Nanobody variants against a cyanobacterial isopropylmalate/homocitrate/citramalate synthase

The target is isopropylmalate/homocitrate/citramalate synthase from Cyanobacteriota, possibly a single domain of it: MVDTSDFLYPHSPYHGQFKPENLVFNANLQEFAQKVNYICNLETAGKLPPEEAYQQIKQLWKDLKQSKKSLGI

The starting nanobody, numbered sequentially along its chain, is: EVQLVESGGGLVQPGGSLTLSCAASGSIVLENMVAWYRQAPGKKRELVAGIHPWGALYYMDSVKGRFTISRDNAKNSVYLQMNSLRAEDTAVYYCAAFVDGGTYNYRYWGQGTLVTVSS

The two are predicted to dock like this:
């Protein structure tokens, strides 16, 4: 039997600008911003040394670059 | 390791129908965003249809009413039903999955399946 989600009618066509690459990048960019803010908060609280904060942000950027590359934008 | 396999392409006459399948193997579950793209010779790859994880659907204008995207979670597959095919639908069709890679989402491509619409 087909999964009930396959049986269920799709919703009405969405009338937004539906560009999967851009939607996904926006989500990734928001994740980057949130994690950078968290690292800043840890550094401000004295819970993360400045060099370690820098290296973590550098890694976040490196991974964002790889995701952007996969999205083709 | 992600593998997406498209199938169902072939030669069909104008007005005919084809059903394309996209199946994922390995640890990938096609419950996130999945999209079909196509690329005709000498043209840029273009978005044809998409299915959002919450069920919203997208179709490019030229295929609305003719193509239907659907998902079968039990088979970990996404389908593109193509009806009333036209010569301008001739292209290599690619499935793309947008997959959570930890911190960020990444796009993964299948190898493509050729659809030829010709008299």
């Amino acid at each position: 039997m087909v999964d009930t989600s396959d049986f269920l009618y799709p919703h009405s066509p969405y009338h937004g600008q539906f560009k999967p690459e851009n939607l996904v990048f926006n989500a990734n960019l928001q994740e980057f911003a949130q994690k950078v803010n968290y690292i800043c908060n840890l550094e401000t609280a004295g819970k993360l040394p400045p060099e370690e904060a820098y290296q973590q942000i550098k890694q976040l950027w490196k991974d964002l670059k790889q995701s952007k590359k996969s999205l083709g934008i | 390791e992600v593998q997406l396999v498209e199938s169902g392409g072939g030669l069909v006459q104008p007005g005919g129908s084809l059903t394309l399948s996209c199946a994922a193997s390995g640890s990938i579950v096609l419950e996130n965003m999945v999209a079909w793209y196509r690329q005709a010779p000498g043209k840029k790859r273009e978005l044809v249809a998409g299915i959002h994880p919450w069920g919203a659907l997208y179709y490019m204008d030229s295929v609305k009413g003719r193509f239907t995207i659907s998902r079968d979670n039990a088979k970990n597959s996404v389908y593109l039903q193509m009806n009333s095919l036209r010569a301008e639908d001739t292209a290599v069709y690619y499935c793309a999955a947008f997959v959570d890679g930890g911190t960020y989402n990444y796009r993964y491509w299948g190898q493509g399946t050729l659809v030829t619409v010709s008299s």

All structures and binding effects here are model predictions, and experiments might show otherwise.

In round 1, the His52Tyr variant is predicted to bind about as well as the starting design, which remains the baseline. In CDR2, histidine rests against target Phe18. The larger tyrosine also reaches target Leu23 as the pose shifts, to no evident benefit.

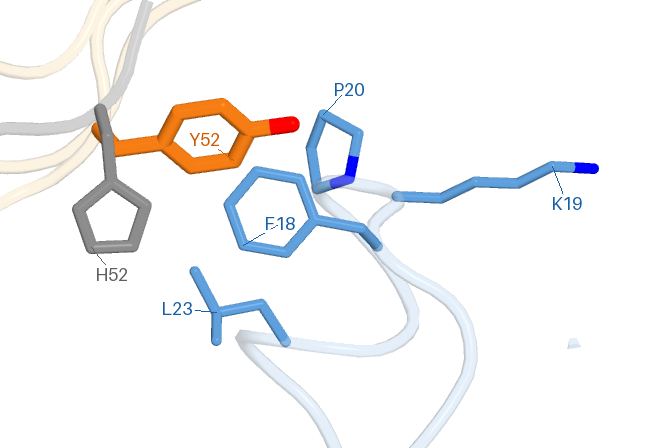
His52Tyr, with the old side chain gray, the new one orange, and target Phe18, Lys19, Pro20 and Leu23 blue. Throughout, dashed lines are the polar contacts of just the one model drawn; some don't hold up in repeat predictions, and the text doesn't count them.

When Leu57Ile is modeled in round 2, the stability of the complex is about the same, and the baseline stands. This CDR2 residue loses its contact with target Pro10 and its backbone hydrogen bond with target Tyr14, which suggests that neither matters much at this stage.

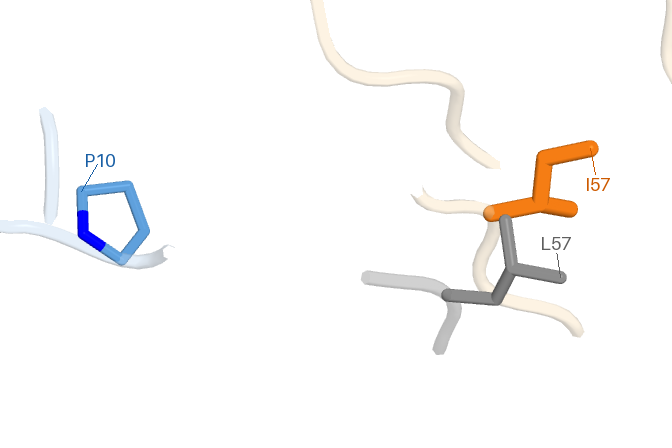
Leu57Ile beside target Pro10.

Round 3 combines Tyr58Ile and Tyr104Phe, and the binder is predicted to outperform the baseline, so both are kept. In CDR3, Tyr104 lies against the target's helical residues Asn28, Glu31, Phe32, Asp63, Leu64 and Ser67, and hydrogen-bonds to the backbone of target Leu60. Phenylalanine gives up Ser67 and trades the bond for packing against Leu60, so the hydroxyl appears dispensable. In CDR2, Tyr58 leans on target Phe18, whereas isoleucine only grazes Phe18 and Leu23. The pose also moves, and neither edit can be credited alone.

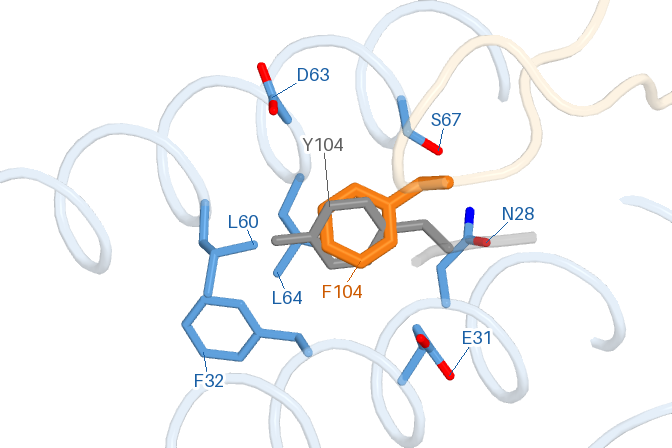
Tyr104Phe among target Asn28, Glu31, Phe32, Leu60, Asp63, Leu64 and Ser67.

Predicted affinity following Phe104Ile, in round 4, is far lower. The ring's broad contact with the target helices gives way to a complex with no reliable pose. Isoleucine is also hydrophobic, so the site probably needs the size and flatness of the ring.

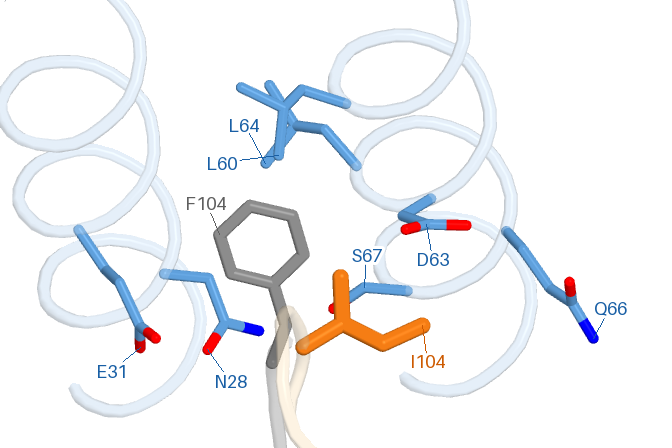
Phe104Ile with nearby target residues including Asn28, Glu31, Leu60 and Leu64.

For Asn105Ile in round 5, the prediction is an improvement, and it becomes the baseline. The backbone of this CDR3 asparagine hydrogen-bonds to target Asn28 and Ser67. In a shifted pose, isoleucine keeps the Asn28 bond and adds packing against target Phe7 and Val24. Covering these nonpolar groups plausibly outweighs the lost bond.

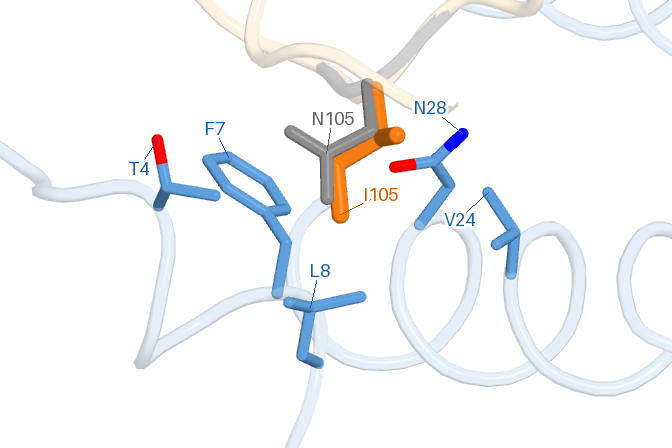
Asn105Ile near target Thr4, Phe7, Leu8, Val24 and Asn28.

The Gly101Ser variant of round 6 is expected to bind about as well as the baseline and is not kept. Although the pose moves, neither residue at this CDR3 position holds a lasting contact with the target.

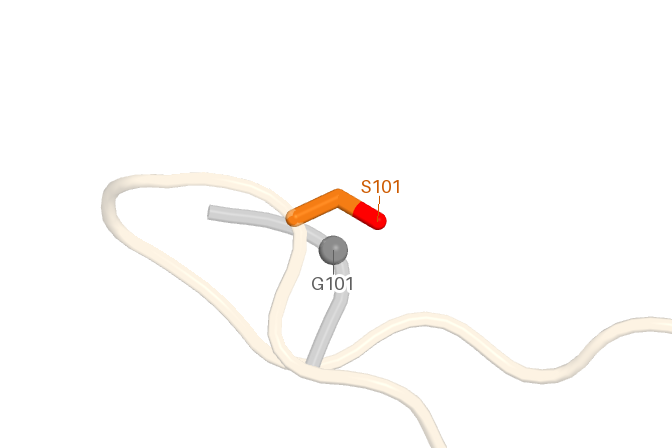
Gly101Ser, with no target residue close enough to draw.

When Arg107Glu is modeled in round 7, the complex is strongly destabilized. This CDR3 arginine forms a salt bridge with target Glu21, lies against target Leu71 and hydrogen-bonds to the target backbone at Ser70 and Leu71. The variant cannot be placed with confidence. Glutamate would probably repel Glu21, and its side chain cannot donate hydrogen bonds as arginine's does.

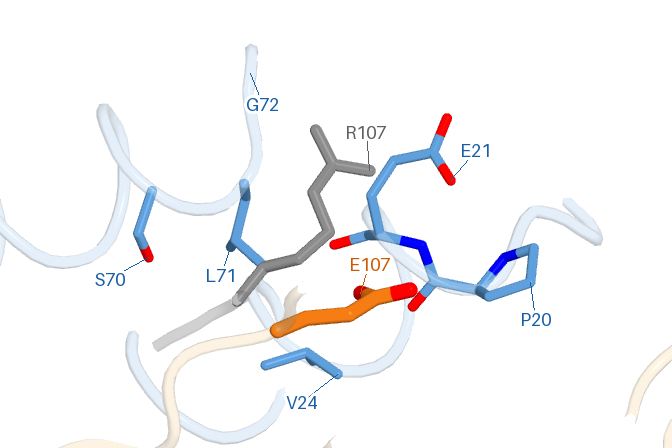
Arg107Glu with target residues including Glu21, Ser70 and Leu71.

Round 8 assesses Asp100Lys, and the binder is computed to outperform the baseline and replaces it. The CDR3 aspartate only brushes target Thr4, and lysine finds no steady partner. The charge reverses and the pose shifts, but direct contacts do not explain the gain.

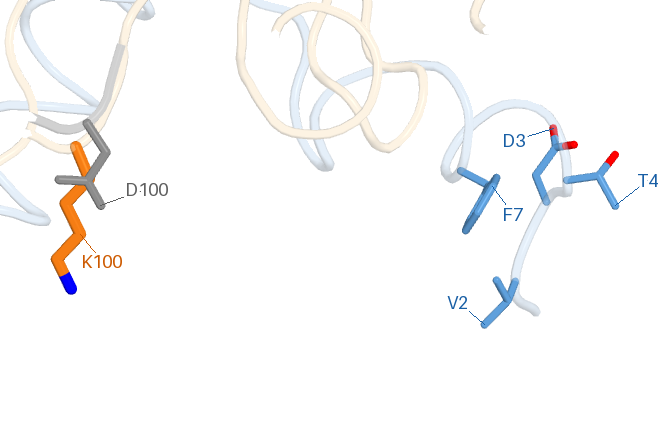
Asp100Lys near target Val2, Asp3, Thr4 and Phe7.

Computed affinity following Thr103Gln, Phe104Thr and Arg107Ile, in round 9, is far lower. In the baseline, binder Thr103 touches target Lys35 and Leu60, adjoining the contacts of the 104 ring. The variant has no dependable pose. Losing both the ring and the arginine's salt bridge is a likely cause, though the three effects cannot be separated.

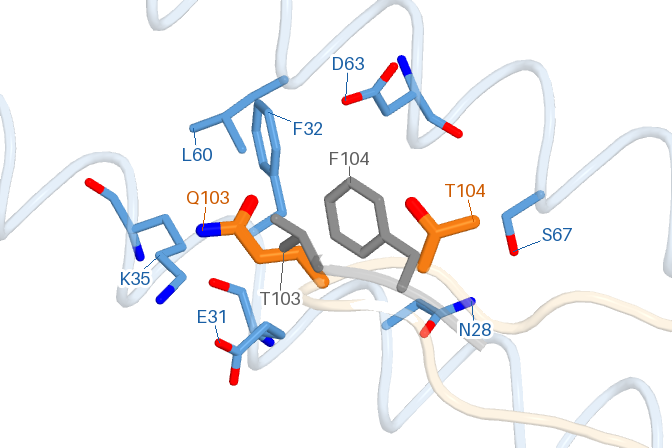
Phe104Thr and Thr103Gln laid onto the earlier pose, with target residues including Phe32, Lys35 and Leu60.

For Phe104Ile on the current baseline, in round 10, the prediction is a large setback. Phenylalanine spans target Asn28, Glu31, Phe32, Leu60, Asp63 and Leu64, while isoleucine, in an altered pose, reaches only Asp63. A short, branched side chain seems unable to bridge these helical surfaces.

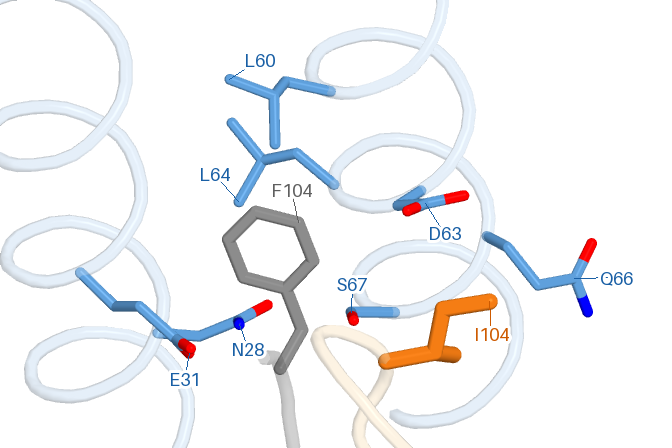
Phe104Ile with target residues including Asn28, Leu60, Asp63 and Leu64.

In round 11, the Thr103Asn variant is predicted to bind about as well as the baseline, so threonine stays. Asparagine retains the contact with target Leu60 and loses that with target Lys35. Another small, neutral polar residue is apparently tolerated here.

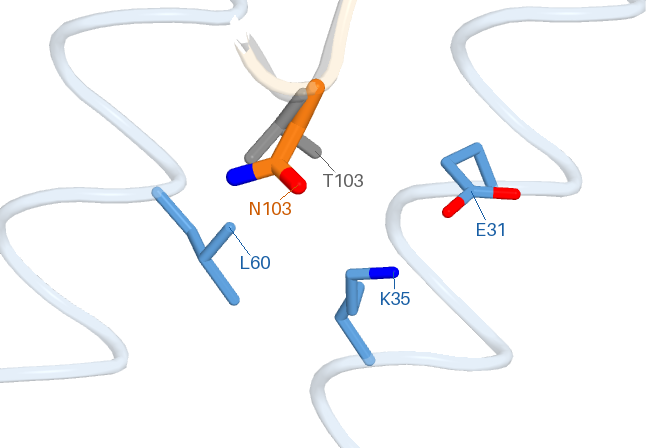
Thr103Asn beside target Glu31, Lys35 and Leu60.

When Gly55Met and Thr103Lys are modeled in round 12, the complex is greatly destabilized. In CDR2, methionine reaches target Ala27 where glycine has no steady contact. Binder residue 103 leaves target Lys35 and Leu60 and merely skims target Gln59, Asp63, Gln66 and Ser67. Repulsion from Lys35 could drive the change of pose, but so could the added bulk of methionine.

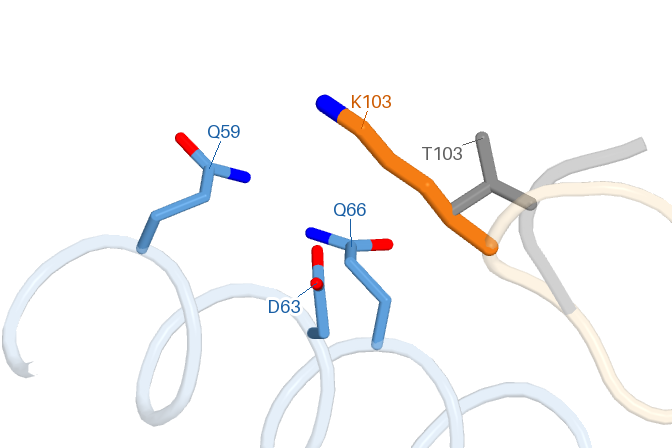
Thr103Lys, with the old binder laid onto the new pose, near target Gln59, Asp63 and Gln66.

Round 13 assesses Phe104Ser, and the binder is predicted to fall far short of the baseline. No trustworthy pose emerges. Small, polar serine presumably cannot replace the ring against target Phe32, Leu60 and Leu64.

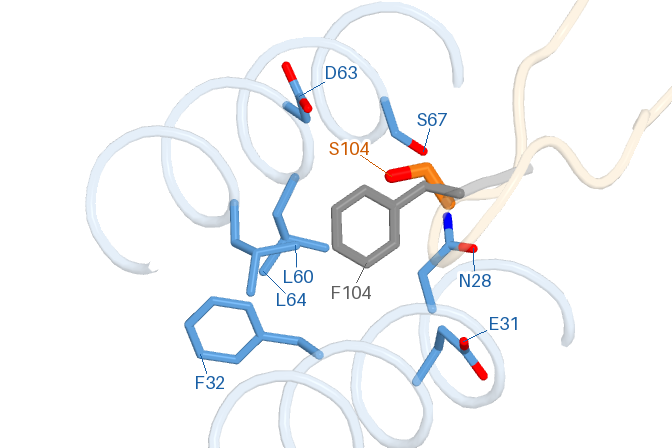
Phe104Ser laid onto the earlier pose, with target residues including Phe32, Leu60 and Leu64.

Predicted affinity following Met33Ile, His52Tyr and Trp54Ser, in round 14, is higher, and all three are carried forward. Binder His52 has no steady contact in this baseline, whereas tyrosine lies against target Gln17, Pro20 and Leu23 and hydrogen-bonds to the backbone of target Phe18. In CDR1, isoleucine preserves methionine's contact with target Pro20, and in CDR2, serine drops tryptophan's faint touch on target Phe7. Tyrosine offers the most visible explanation, with a ring for packing and a hydroxyl for bonding. Yet it is neutral alone on the starting design, so the credit stays with the group.

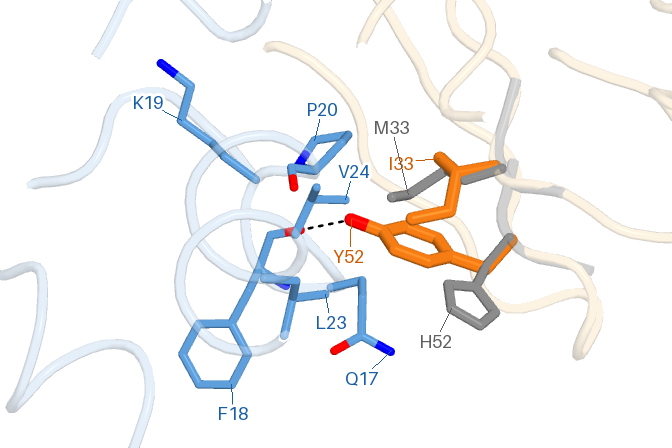
His52Tyr and Met33Ile with target residues including Gln17, Phe18, Pro20 and Leu23.

For Phe104Pro in round 15, the computed result is a severe setback. Proline holds none of the ring's contacts, and the binder's neighboring Thr103 and Tyr106 lose, respectively, packing with target Lys35 and a hydrogen bond to target Asp63. Proline may distort the loop as well as vacate the site. A new salt bridge from binder Lys100 to target Glu31 does not compensate.

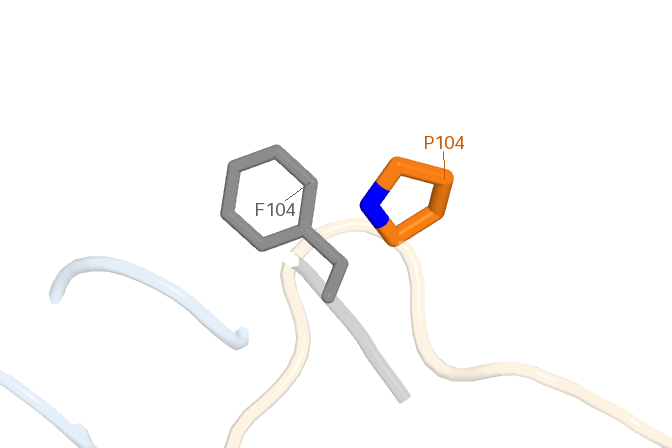
Phe104Pro, with the old binder laid onto the new pose and no target residue close enough to draw.

The variant with Ile105Asn and Tyr106His, in round 16, is expected to bind worse than the baseline. Asparagine still touches target Val24 and adds hydrogen bonding with target Asn28 and Ser67. Histidine keeps tyrosine's contacts with target Gln66 and Ser67 but loses Ser70 and the bond to the Asp63 backbone. The shorter ring may cost something, and round 5 suggests that a polar side chain at binder position 105 does too, despite its extra bonds.

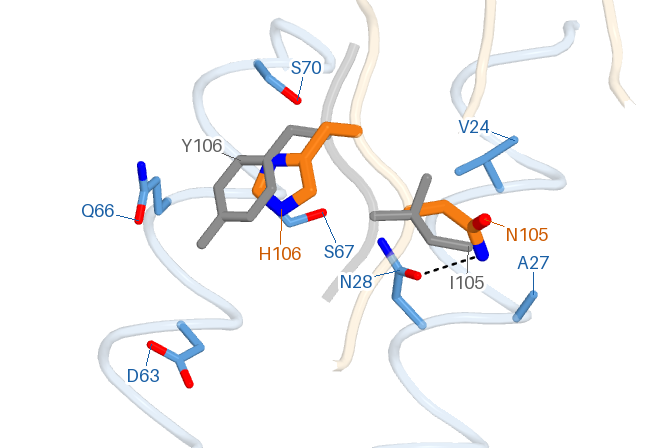
Tyr106His and Ile105Asn with target residues including Val24, Asn28, Asp63, Ser67 and Ser70.

When Ala56Ser and Leu57Ile are modeled in round 17, stability is essentially unaffected, and neither is kept. Serine sits more firmly against target Gln17 than alanine does. Isoleucine loses leucine's backbone hydrogen bond with Gln17 and only grazes the target loop from His15 to Gln17. These CDR2 changes may cancel, or both may be minor.

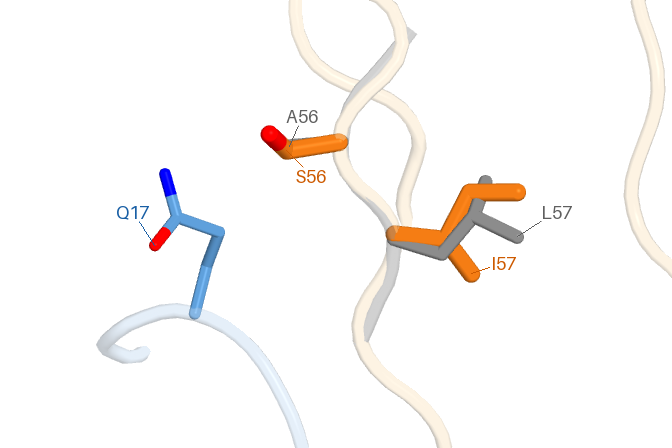
Leu57Ile and Ala56Ser beside target Gln17.

Round 18 assesses Tyr59Leu, and the binder is predicted to perform like the baseline, which stands. This CDR2 position loses its backbone hydrogen bond with target His15, and binder Tyr37 stops packing against target Glu21. Neither contact appears decisive.

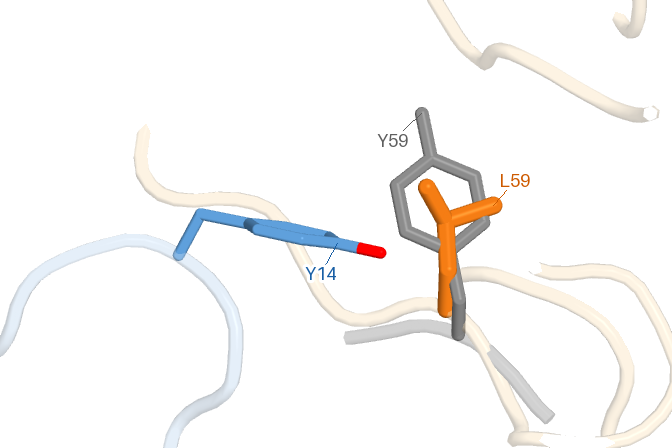
Tyr59Leu, with the old binder laid onto the new pose, beside target Tyr14.

The best design of the series is that of round 14, carrying Met33Ile, His52Tyr, Trp54Ser, Tyr58Ile, Asp100Lys, Tyr104Phe and Asn105Ile. Its interface is modeled with confidence, and it is predicted to bind far better than the start.

Its sequence is: EVQLVESGGGLVQPGGSLTLSCAASGSIVLENIVAWYRQAPGKKRELVAGIYPSGALIYMDSVKGRFTISRDNAKNSVYLQMNSLRAEDTAVYYCAAFVKGGTFIYRYWGQGTLVTVSS

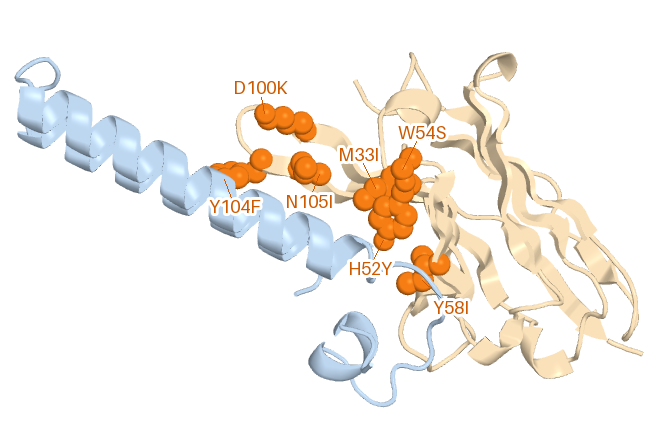
The whole final complex, with the target pale blue, the binder pale orange and side chains that differ from the start as orange spheres.

The predictions favor a binder whose CDR3 grips the target's helices. Binder position 104 calls for an aromatic ring against target Phe32, Leu60 and Leu64, with phenylalanine in the best design. Position 107 calls for arginine, which pairs with target Glu21 and bonds to the target backbone at Ser70 and Leu71. Between them, isoleucine is preferred to asparagine at 105, near target Val24, and tyrosine is the safer choice at 106. Lysine is favored over aspartate at 100, for reasons the contacts leave open.

Outside CDR3, binder Tyr52 fits beside target Phe18 and Pro20, though its predicted benefit appears only together with binder Ile33 and Ser54. Binder positions 56, 57, 59 and 101 tolerate the substitutions tried. The predictions argue against isoleucine, serine or proline at 104 and a negative charge at 107. They also disfavor pairing methionine at 55 with lysine at 103, where a small, neutral side chain is sufficient.